# Fitting a nanobody to a response regulator from Fulvivirga

How does a binder grip a surface where greasy side chains lie among charged ones? Covering hydrocarbon is favorable, but stripping water from a charge is costly unless a partner compensates. Our target, a two-component response regulator from Fulvivirga, poses this problem.

The target sequence, possibly a single domain: MLVDDNEIDIFINQKILEFNRFAKKLLTFNSGRTALDYLGSSALEDLPEVIFLDLNMPVIDGFRFLYEFSKFPEKIKKKSSIVILTSSDNLRDKEKVKVNVDVIQFLSKPLNDQKVDKIRMMLQKV

The starting nanobody (VHH): QWQLVESGGGLVQAGGSLRLSCTASGFPVSSYNTAWYRQTAGNEREWVAFIEPDDDSFYAKSVKGRFTISRDNAKNTVYLQMNSLKPEDTAVYYCATGNLGTWFRNRFPYWGQGTPVTVSS

Folding the sequences together gives this model.
């Protein structure tokens, strides 16, 4: 799942994920609200294993998204791991999200092969 | 020739602590990414923790806040400090090293032999 209000960033990162064959199914959302609604209303088998989340979004930013996500039942939260994917290189933002138990990684935009390998390693069983 | 040797595994009671070591020979650990994985009987290896050459570190959800990965470049060794151990942490622990961008290609990651950890209730 990609959650980012920027259509160009969605397109670029979607292509990089597709090129690397990272996922069988890729969902894209241009707002935090619609992504949260999907997570709260979907069957467990339809939930993503990975959420790429932008911090800088209008209305519901990435930090508000993390707060709302934390309130979901454990059965939902166990299905999904959150990767922060943002243009922000603010060290305070990085430290703030690193302590979040639902966040596995903080990455700058755009994705590349090295960043995808890091996430794939973190998620794949060997 | 590259080698990784894990040590420090053993039997420990729940709530206890262990420190695992991954000692490298043939290459400097400071130049590569190093990860800890673990494997329970009948299952695939799962990722536990990861450290980059710049000392940035990352953890699986199940161990975040309990485990700490670190590196001692002088000893050419990567450590996994495991605190507040649970029976679910019982596994064989493996270290692996390689480069991002090719982690799933060529001859990478390079694996150690594993060190067993048993956490009793």
């Amino acid at each position: 799942m990609l959650v980012d209000d920027n259509e160009i960033d969605i397109f670029i990162n979607q292509k990089i994920l597709e090129f690397n064959r990272f996922a069988k199914k890729l969902l894209t959302f241009n707002s935090g609200r619609t992504a949260l609604d999907y997570l709260g209303s979907s069957a467990l088998e339809d939930l993503p294993e990975v959420i790429f989340l932008d911090l800088n979004m209008p209305v519901i930013d990435g930090f508000r998204f993390l707060y709302e996500f934390s309130k979901f039942p454990e059965k939902i939260k166990k299905k999904s791991s959150i990767v922060i994917l943002t243009s922000s290189d603010n060290l305070r933002d990085k430290e703030k999200v690193k302590v979040n138990v639902d966040v596995i990684q903080f990455l700058s935009k755009p994705l590349n092969d090295q960043k995808v390998d890091k996430i794939r390693m973190m998620l794949q069983k060997v | 020739q590259w080698q990784l040797v894990e040590s420090g595994g053993g039997l420990v009671q729940a709530g206890g602590s262990l420190r695992l070591s991954c000692t490298a020979s043939g290459f400097p650990v400071s130049s590569y990414n190093t990860a800890w994985y673990r494997q329970t009987a009948g299952n695939e290896r799962e990722w536990v923790a990861f450290i980059e050459p710049d000392d940035d570190s990352f953890y699986a959800k199940s161990v975040k806040g309990r485990f700490t990965i670190s590196r001692d470049n002088a000893k050419n060794t990567v450590y996994l400090q495991m605190n507040s151990l649970k029976p679910e942490d019982t596994a064989v622990y493996y270290c692996a090293t390689g480069n991002l961008g090719t982690w799933f290609r060529n001859r990478f990651p390079y694996w150690g032999q594993g060190t067993p950890v048993t956490v009793s209730s």

All structures and binding changes here are computed, with nothing measured at the bench. Numbering runs sequentially along each chain rather than following an antibody scheme. Every step makes its swaps on the binder, starting from the best design so far, and is judged against that design.

## Step 1: F to W at position 58

This swap is predicted to improve binding and is kept. The starting nanobody has no reliable placement on the target. Now W58, in CDR2, lies against target K98, I104, Q105 and F106 and hydrogen bonds to Q105. Tryptophan offers a broader ring system than phenylalanine and an NH donor, which plausibly suit this partly polar patch around a strand.

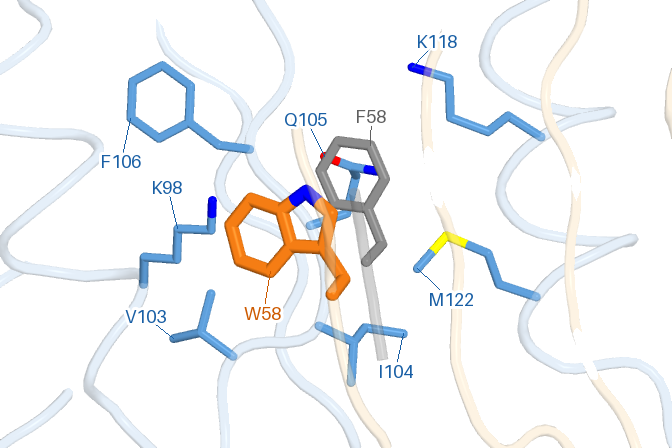
F to W at position 58, with the old side chain gray, the new orange, and target residues including K98, I104, Q105 and F106 blue. Each close-up shows one of several predicted models, with close polar atoms joined by dashes; a bond that most other predictions lack is treated as absent in the text.

## Step 2: S to N at position 31, G to R at 98, P to T at 109

Predicted affinity rises, and all three swaps carry forward. In CDR3, G98 only grazes target M121, whereas R98 rests against M121 and D117 and forms a salt bridge with the aspartate. Binder R107 also settles against D117. Position 31 has no lasting contact either way, and T109 gives up the proline's faint touch on target Q124. The new charge pair is the likeliest contributor, but it is not tested alone.

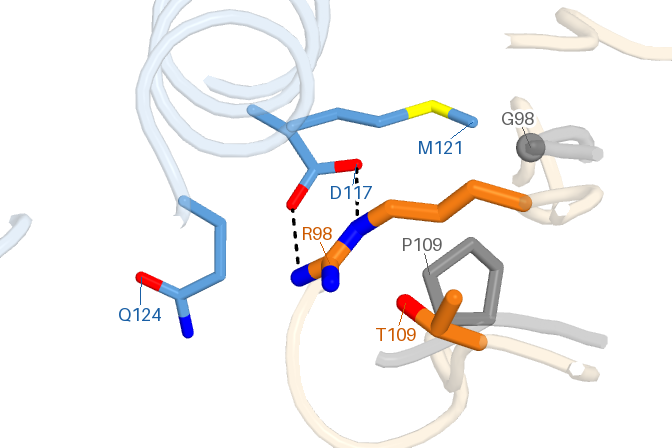
G to R at position 98 and P to T at 109, with target D117, M121 and Q124.

## Step 3: E to T at position 52, W to L at 58, R to N at 107

Together these are predicted to weaken binding greatly, and they are dropped. The complex can no longer be modelled with confidence. Beforehand, binder E52 pairs with target K118, W58 covers the strand patch and target M122, and R107 touches target D117. Losing either charge or the large ring could be responsible.

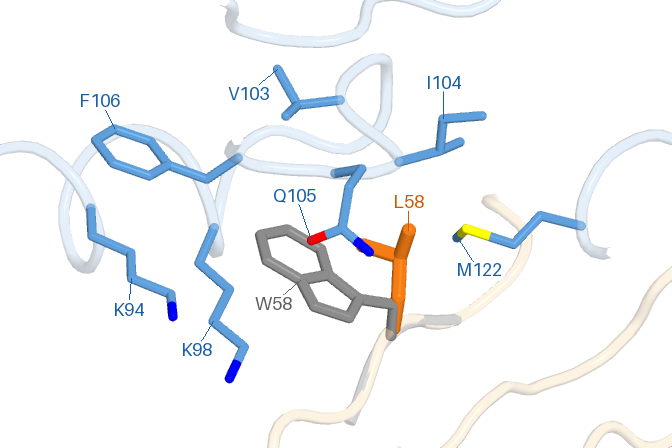
W to L at position 58, laid onto the earlier pose beside target K98, I104, Q105 and F106.

## Step 4: N to Y at position 33, D to G at 55, W to Y at 58

Predicted affinity falls sharply, so the best design so far stands. Again no trustworthy placement emerges. Binder N33 had only brushed target K118 and M121, and D55 had no stable partner, so suspicion falls on position 58: tyrosine may not reproduce tryptophan's shape and hydrogen bond. Added bulk at 33 or flexibility at 55 could also matter.

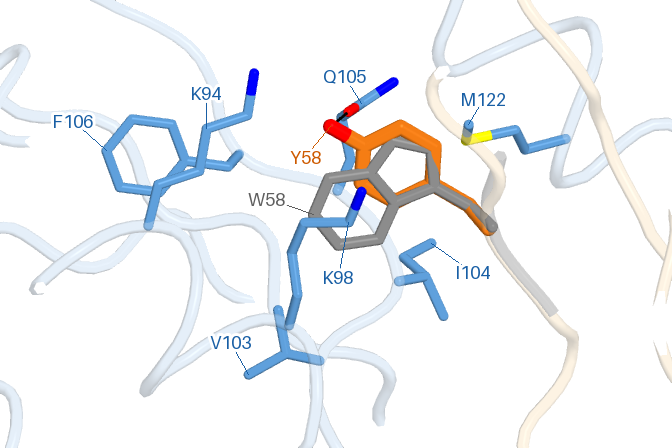
W to Y at position 58, with target K98, I104, Q105 and F106.

## Step 5: F to I at position 50

Predicted binding is essentially unchanged, and F50 stays. Its ring, in CDR2, covers target K118, M121 and M122 on a helix; isoleucine keeps K118 and M122. Meanwhile binder E52 gains a hydrogen bond to target Q105, and W58 loses M122. An aromatic ring appears dispensable here.

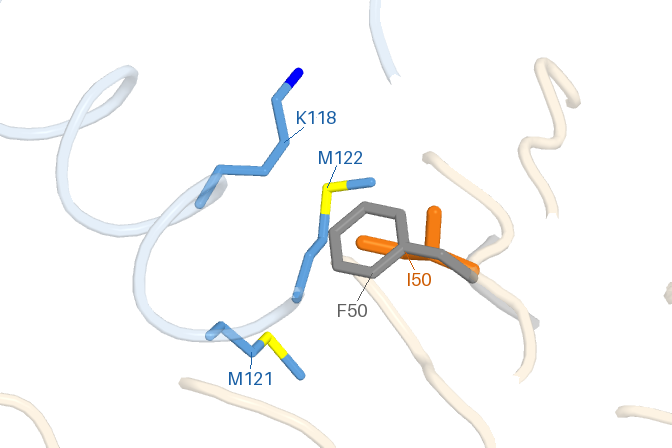
F to I at position 50, with target K118, M121 and M122.

## Step 6: L to V at position 100, W to P at 103, F to V at 104

These CDR3 swaps are predicted to strengthen binding and are adopted. Where F104 scarcely reaches target D113, V104 nestles against D113, Q114 and D117. V100 loses a glancing contact with target Q114, and position 103 has no steady partner before or after. Binder W58 loses its packing against target M122, as does R107 against D117. Valine may fit the helix better, perhaps helped by proline shaping the loop, but the effects cannot be separated.

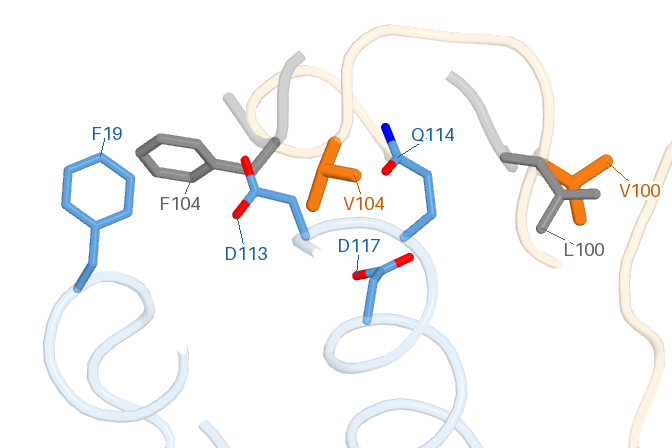
F to V at position 104 and L to V at 100, with target D113, Q114 and D117.

## Step 7: N to L at position 33, D to W at 56, R to Y at 107

The combination is predicted to impair binding and is set aside. Binder D56 had formed salt bridges with target K94 and K98; W56 instead leans on them and on E95. Likewise, Y107 touches target D117 without arginine's salt bridge, while L33 still meets target M121. Among other shifts, binder K61 exchanges its salt bridge to target E74 for hydrogen bonds to the target backbone. Packing seems a poor substitute for these charge pairs.

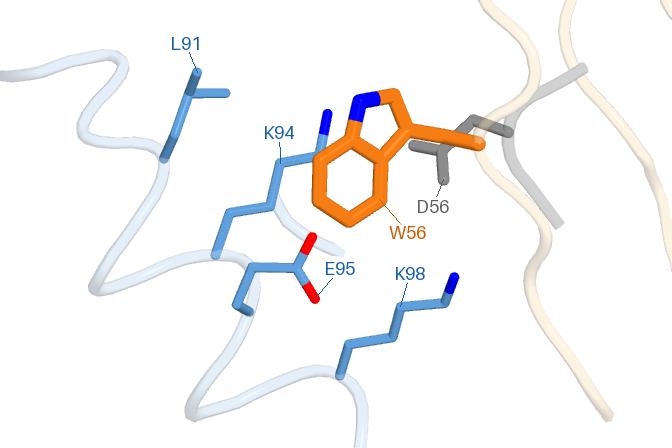
D to W at position 56, with target K94, E95 and K98.

## Step 8: A to P at position 35, F to N at 50, D to G at 56

A large fall in predicted affinity rules this set out. P35 sits more closely on target M121 than alanine does, but N50 retains only a trace of contact with target M122. G56 loses the lysine salt bridges, and neighboring S57 loses its backbone hydrogen bond to target K98. CDR2 thus loosens on both the lysines and the methionines, and either loss might count.

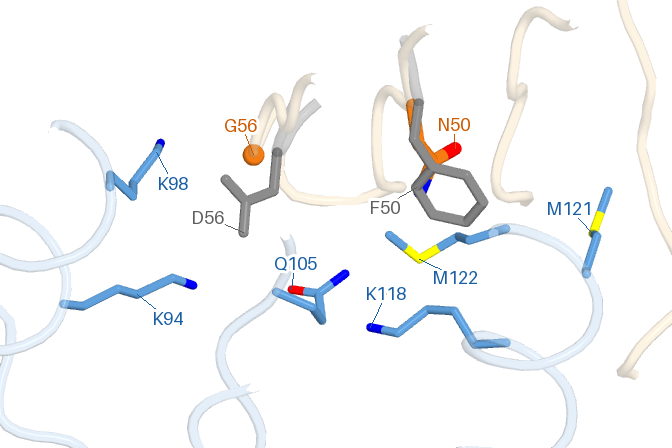
F to N at position 50 and D to G at 56, with target K94, K98, K118, M121 and M122.

## Step 9: N to Y at position 33, S to T at 57, V to Y at 104

Binding is predicted to weaken, and none of these is retained. Y33, in CDR1, keeps target M121 while adding K118 and a hydrogen bond to Q114. T57 preserves the backbone bond to target K98. However, Y104 loses valine's seat on the helix, and binder F50 comes off M121. New contacts in one place need not repay losses in another.

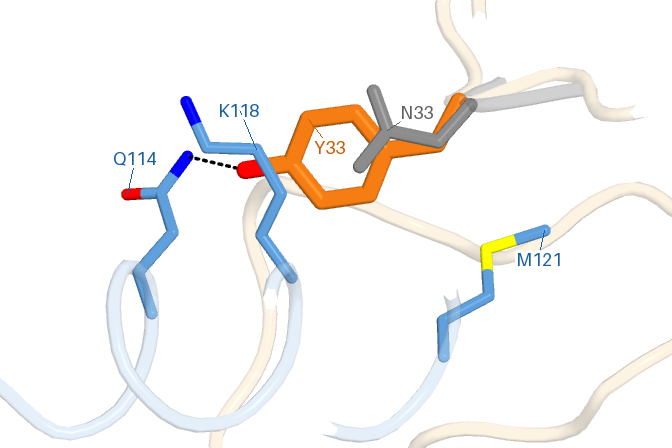
N to Y at position 33, with target Q114, K118 and M121.

## Step 10: F to V at position 50

Predicted affinity falls, so phenylalanine remains. Valine only skims target M122 and no longer covers K118 or M121. Binder N33 and V104 lose target M121 and Q114 respectively, although E52 gains a hydrogen bond to Q105. Shorter reach than isoleucine may contribute in this setting, without making size a general rule.

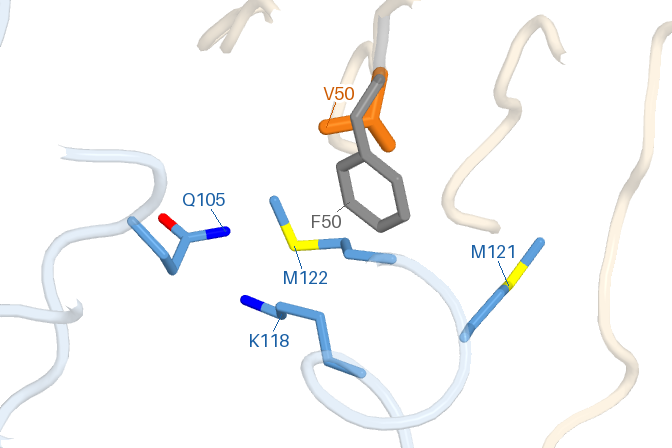
F to V at position 50, with target Q105, K118, M121 and M122.

## Step 11: A to S at position 35, F to G at 50, S to R at 57

Predicted binding holds about level, and the swaps are not taken up. S35 and G50 lose their predecessors' contacts with the target helix, while R57 keeps the backbone bond to target K98. Binder K61 leaves target E74 for D102 and the backbone of K77 and S80. The contacts do not explain why glycine is tolerated when valine is not; the accompanying swaps may compensate.

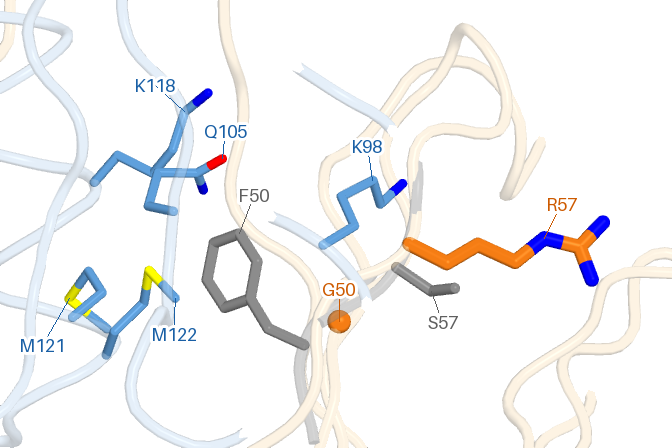
F to G at position 50 and S to R at 57, with target K98, K118, M121 and M122.

## Step 12: S to T at position 57

This swap makes little difference to predicted affinity, and serine stays. The hydrogen bond to target K98 persists, though binder N33 slips off target M121. Because the bond involves backbone, it makes sense that serine, threonine and arginine all support it.

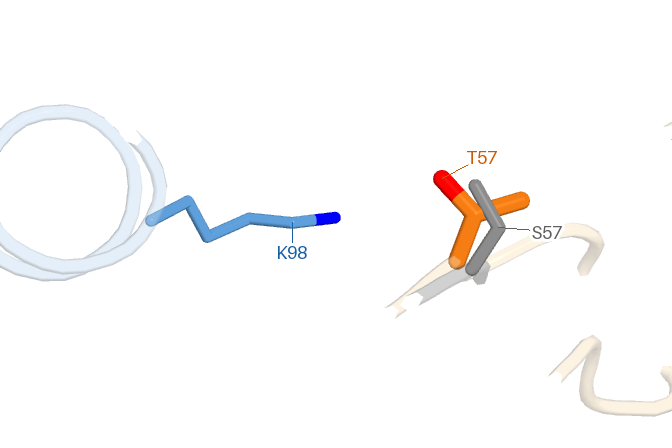
S to T at position 57, with target K98.

## Step 13: F to L at position 50, D to A at 56, W to L at 58

These swaps are predicted to impair binding severely and are discarded. The nanobody shifts on the target. L50 holds target K118 and M121 but not M122, and A56 has no partner in place of the lysines. L58 touches target Q105 and K118, losing tryptophan's hydrogen bond and the rest of its patch. Binder R98 also ends up near target R120, a potentially repulsive pairing.

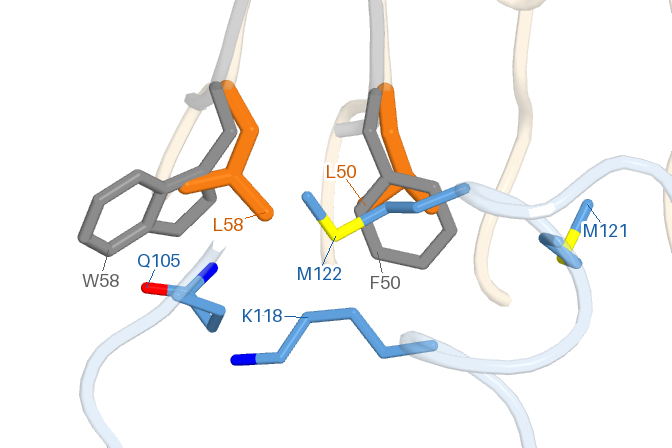
W to L at position 58 and F to L at 50, with the old binder laid onto the new pose beside target Q105, K118, M121 and M122.

## Step 14: D to A at position 56

Predicted affinity falls steeply, so aspartate is retained. Alanine cannot form the salt bridges to target K94 and K98, and the backbone bond from binder S57 goes too, along with some packing by N33 and V104. This swap isolates position 56: its carboxylate appears to anchor CDR2, and its loss could account for much of steps 8 and 13.

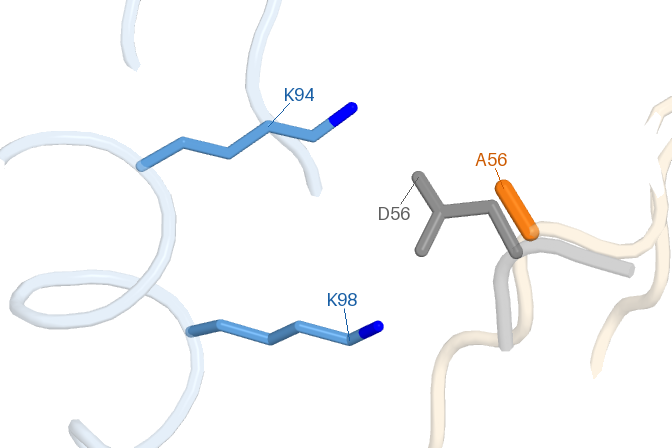
D to A at position 56, with target K94 and K98.

## Step 15: T to I at position 102

Isoleucine is predicted to improve binding and joins the best design so far. Neither residue makes lasting contact with the target, so contacts offer no explanation. An effect on the shape of CDR3 is possible.

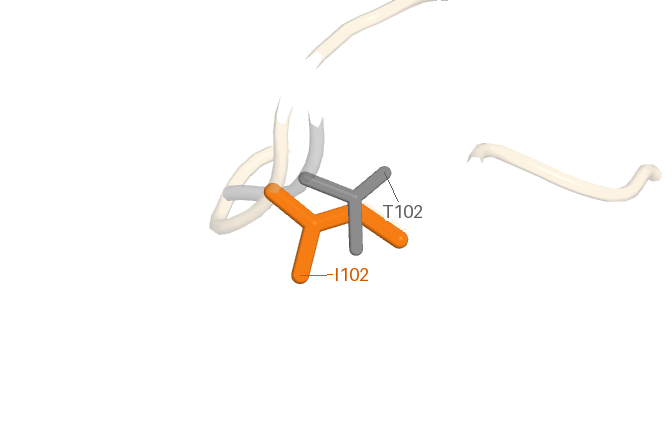
T to I at position 102, with no target residue near enough to draw.

## Step 16: E to R at position 52, D to G at 56, S to R at 57

Binding is predicted to weaken drastically, and the set is rejected. No dependable pose remains. The swaps remove the acidic partners of target K118, K94 and K98 and add positive charges near those lysines, so lost attraction and new repulsion are both plausible causes.

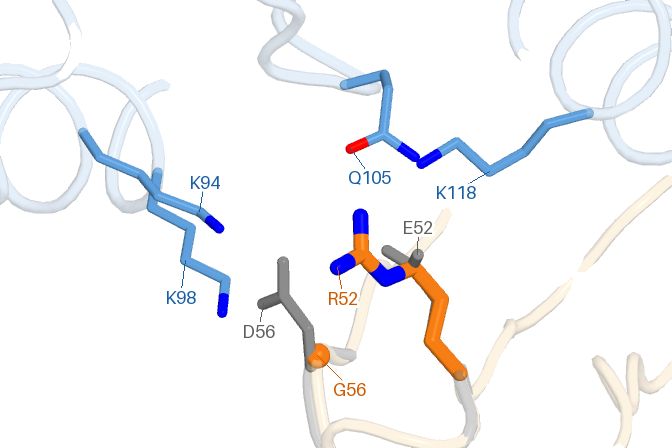
E to R at position 52 and D to G at 56, laid onto the earlier pose beside target K94, K98 and K118.

## The resulting design

The best design overall comes from step 15: QWQLVESGGGLVQAGGSLRLSCTASGFPVSNYNTAWYRQTAGNEREWVAFIEPDDDSWYAKSVKGRFTISRDNAKNTVYLQMNSLKPEDTAVYYCATRNVGIPVRNRFTYWGQGTPVTVSS

It differs from the start by N31, W58, R98, V100, I102, P103, V104 and T109. Its interface is confidently modelled, and its predicted binding is far stronger.

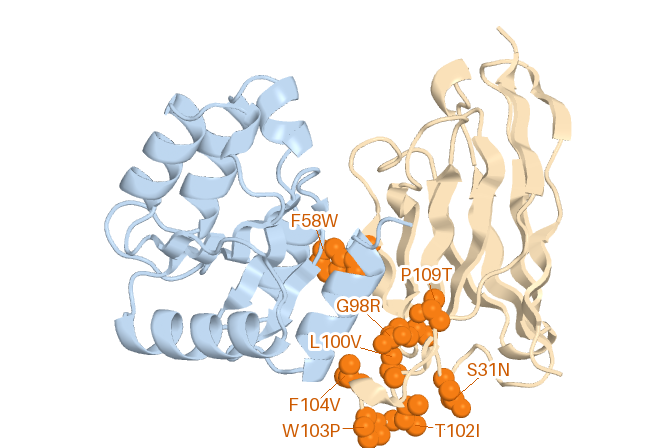
The whole final complex, with the target pale blue, the binder pale orange and the changed side chains as orange spheres.

## What this target wants

The predictions favor matching charges on either side of a packed center. Binder D56 pairs with target K94 and K98, and E52 with K118, while binder R98 and R107 meet target D117. Of these, only D56 is tested alone. Between them, tryptophan is favored at position 58, where it covers target I104 to F106 and hydrogen bonds to Q105.

In CDR3, the predictions favor isoleucine at 102 and, on less direct evidence, a compact valine at 104. Phenylalanine or isoleucine serves at position 50, facing the target's methionines, though the need for bulk depends on context. The framework contributes too, untested by any swap: binder Y37 bonds to the backbone of target M121, W47 covers target I104 and M122, and K61 pairs with target E74 and D102.

For predicted affinity, avoid removing the CDR2 acids, above all D56, or putting valine alone at 50. Also avoid smaller residues at 58, and be wary of aromatic bulk at 104 or of trading salt bridges for packing.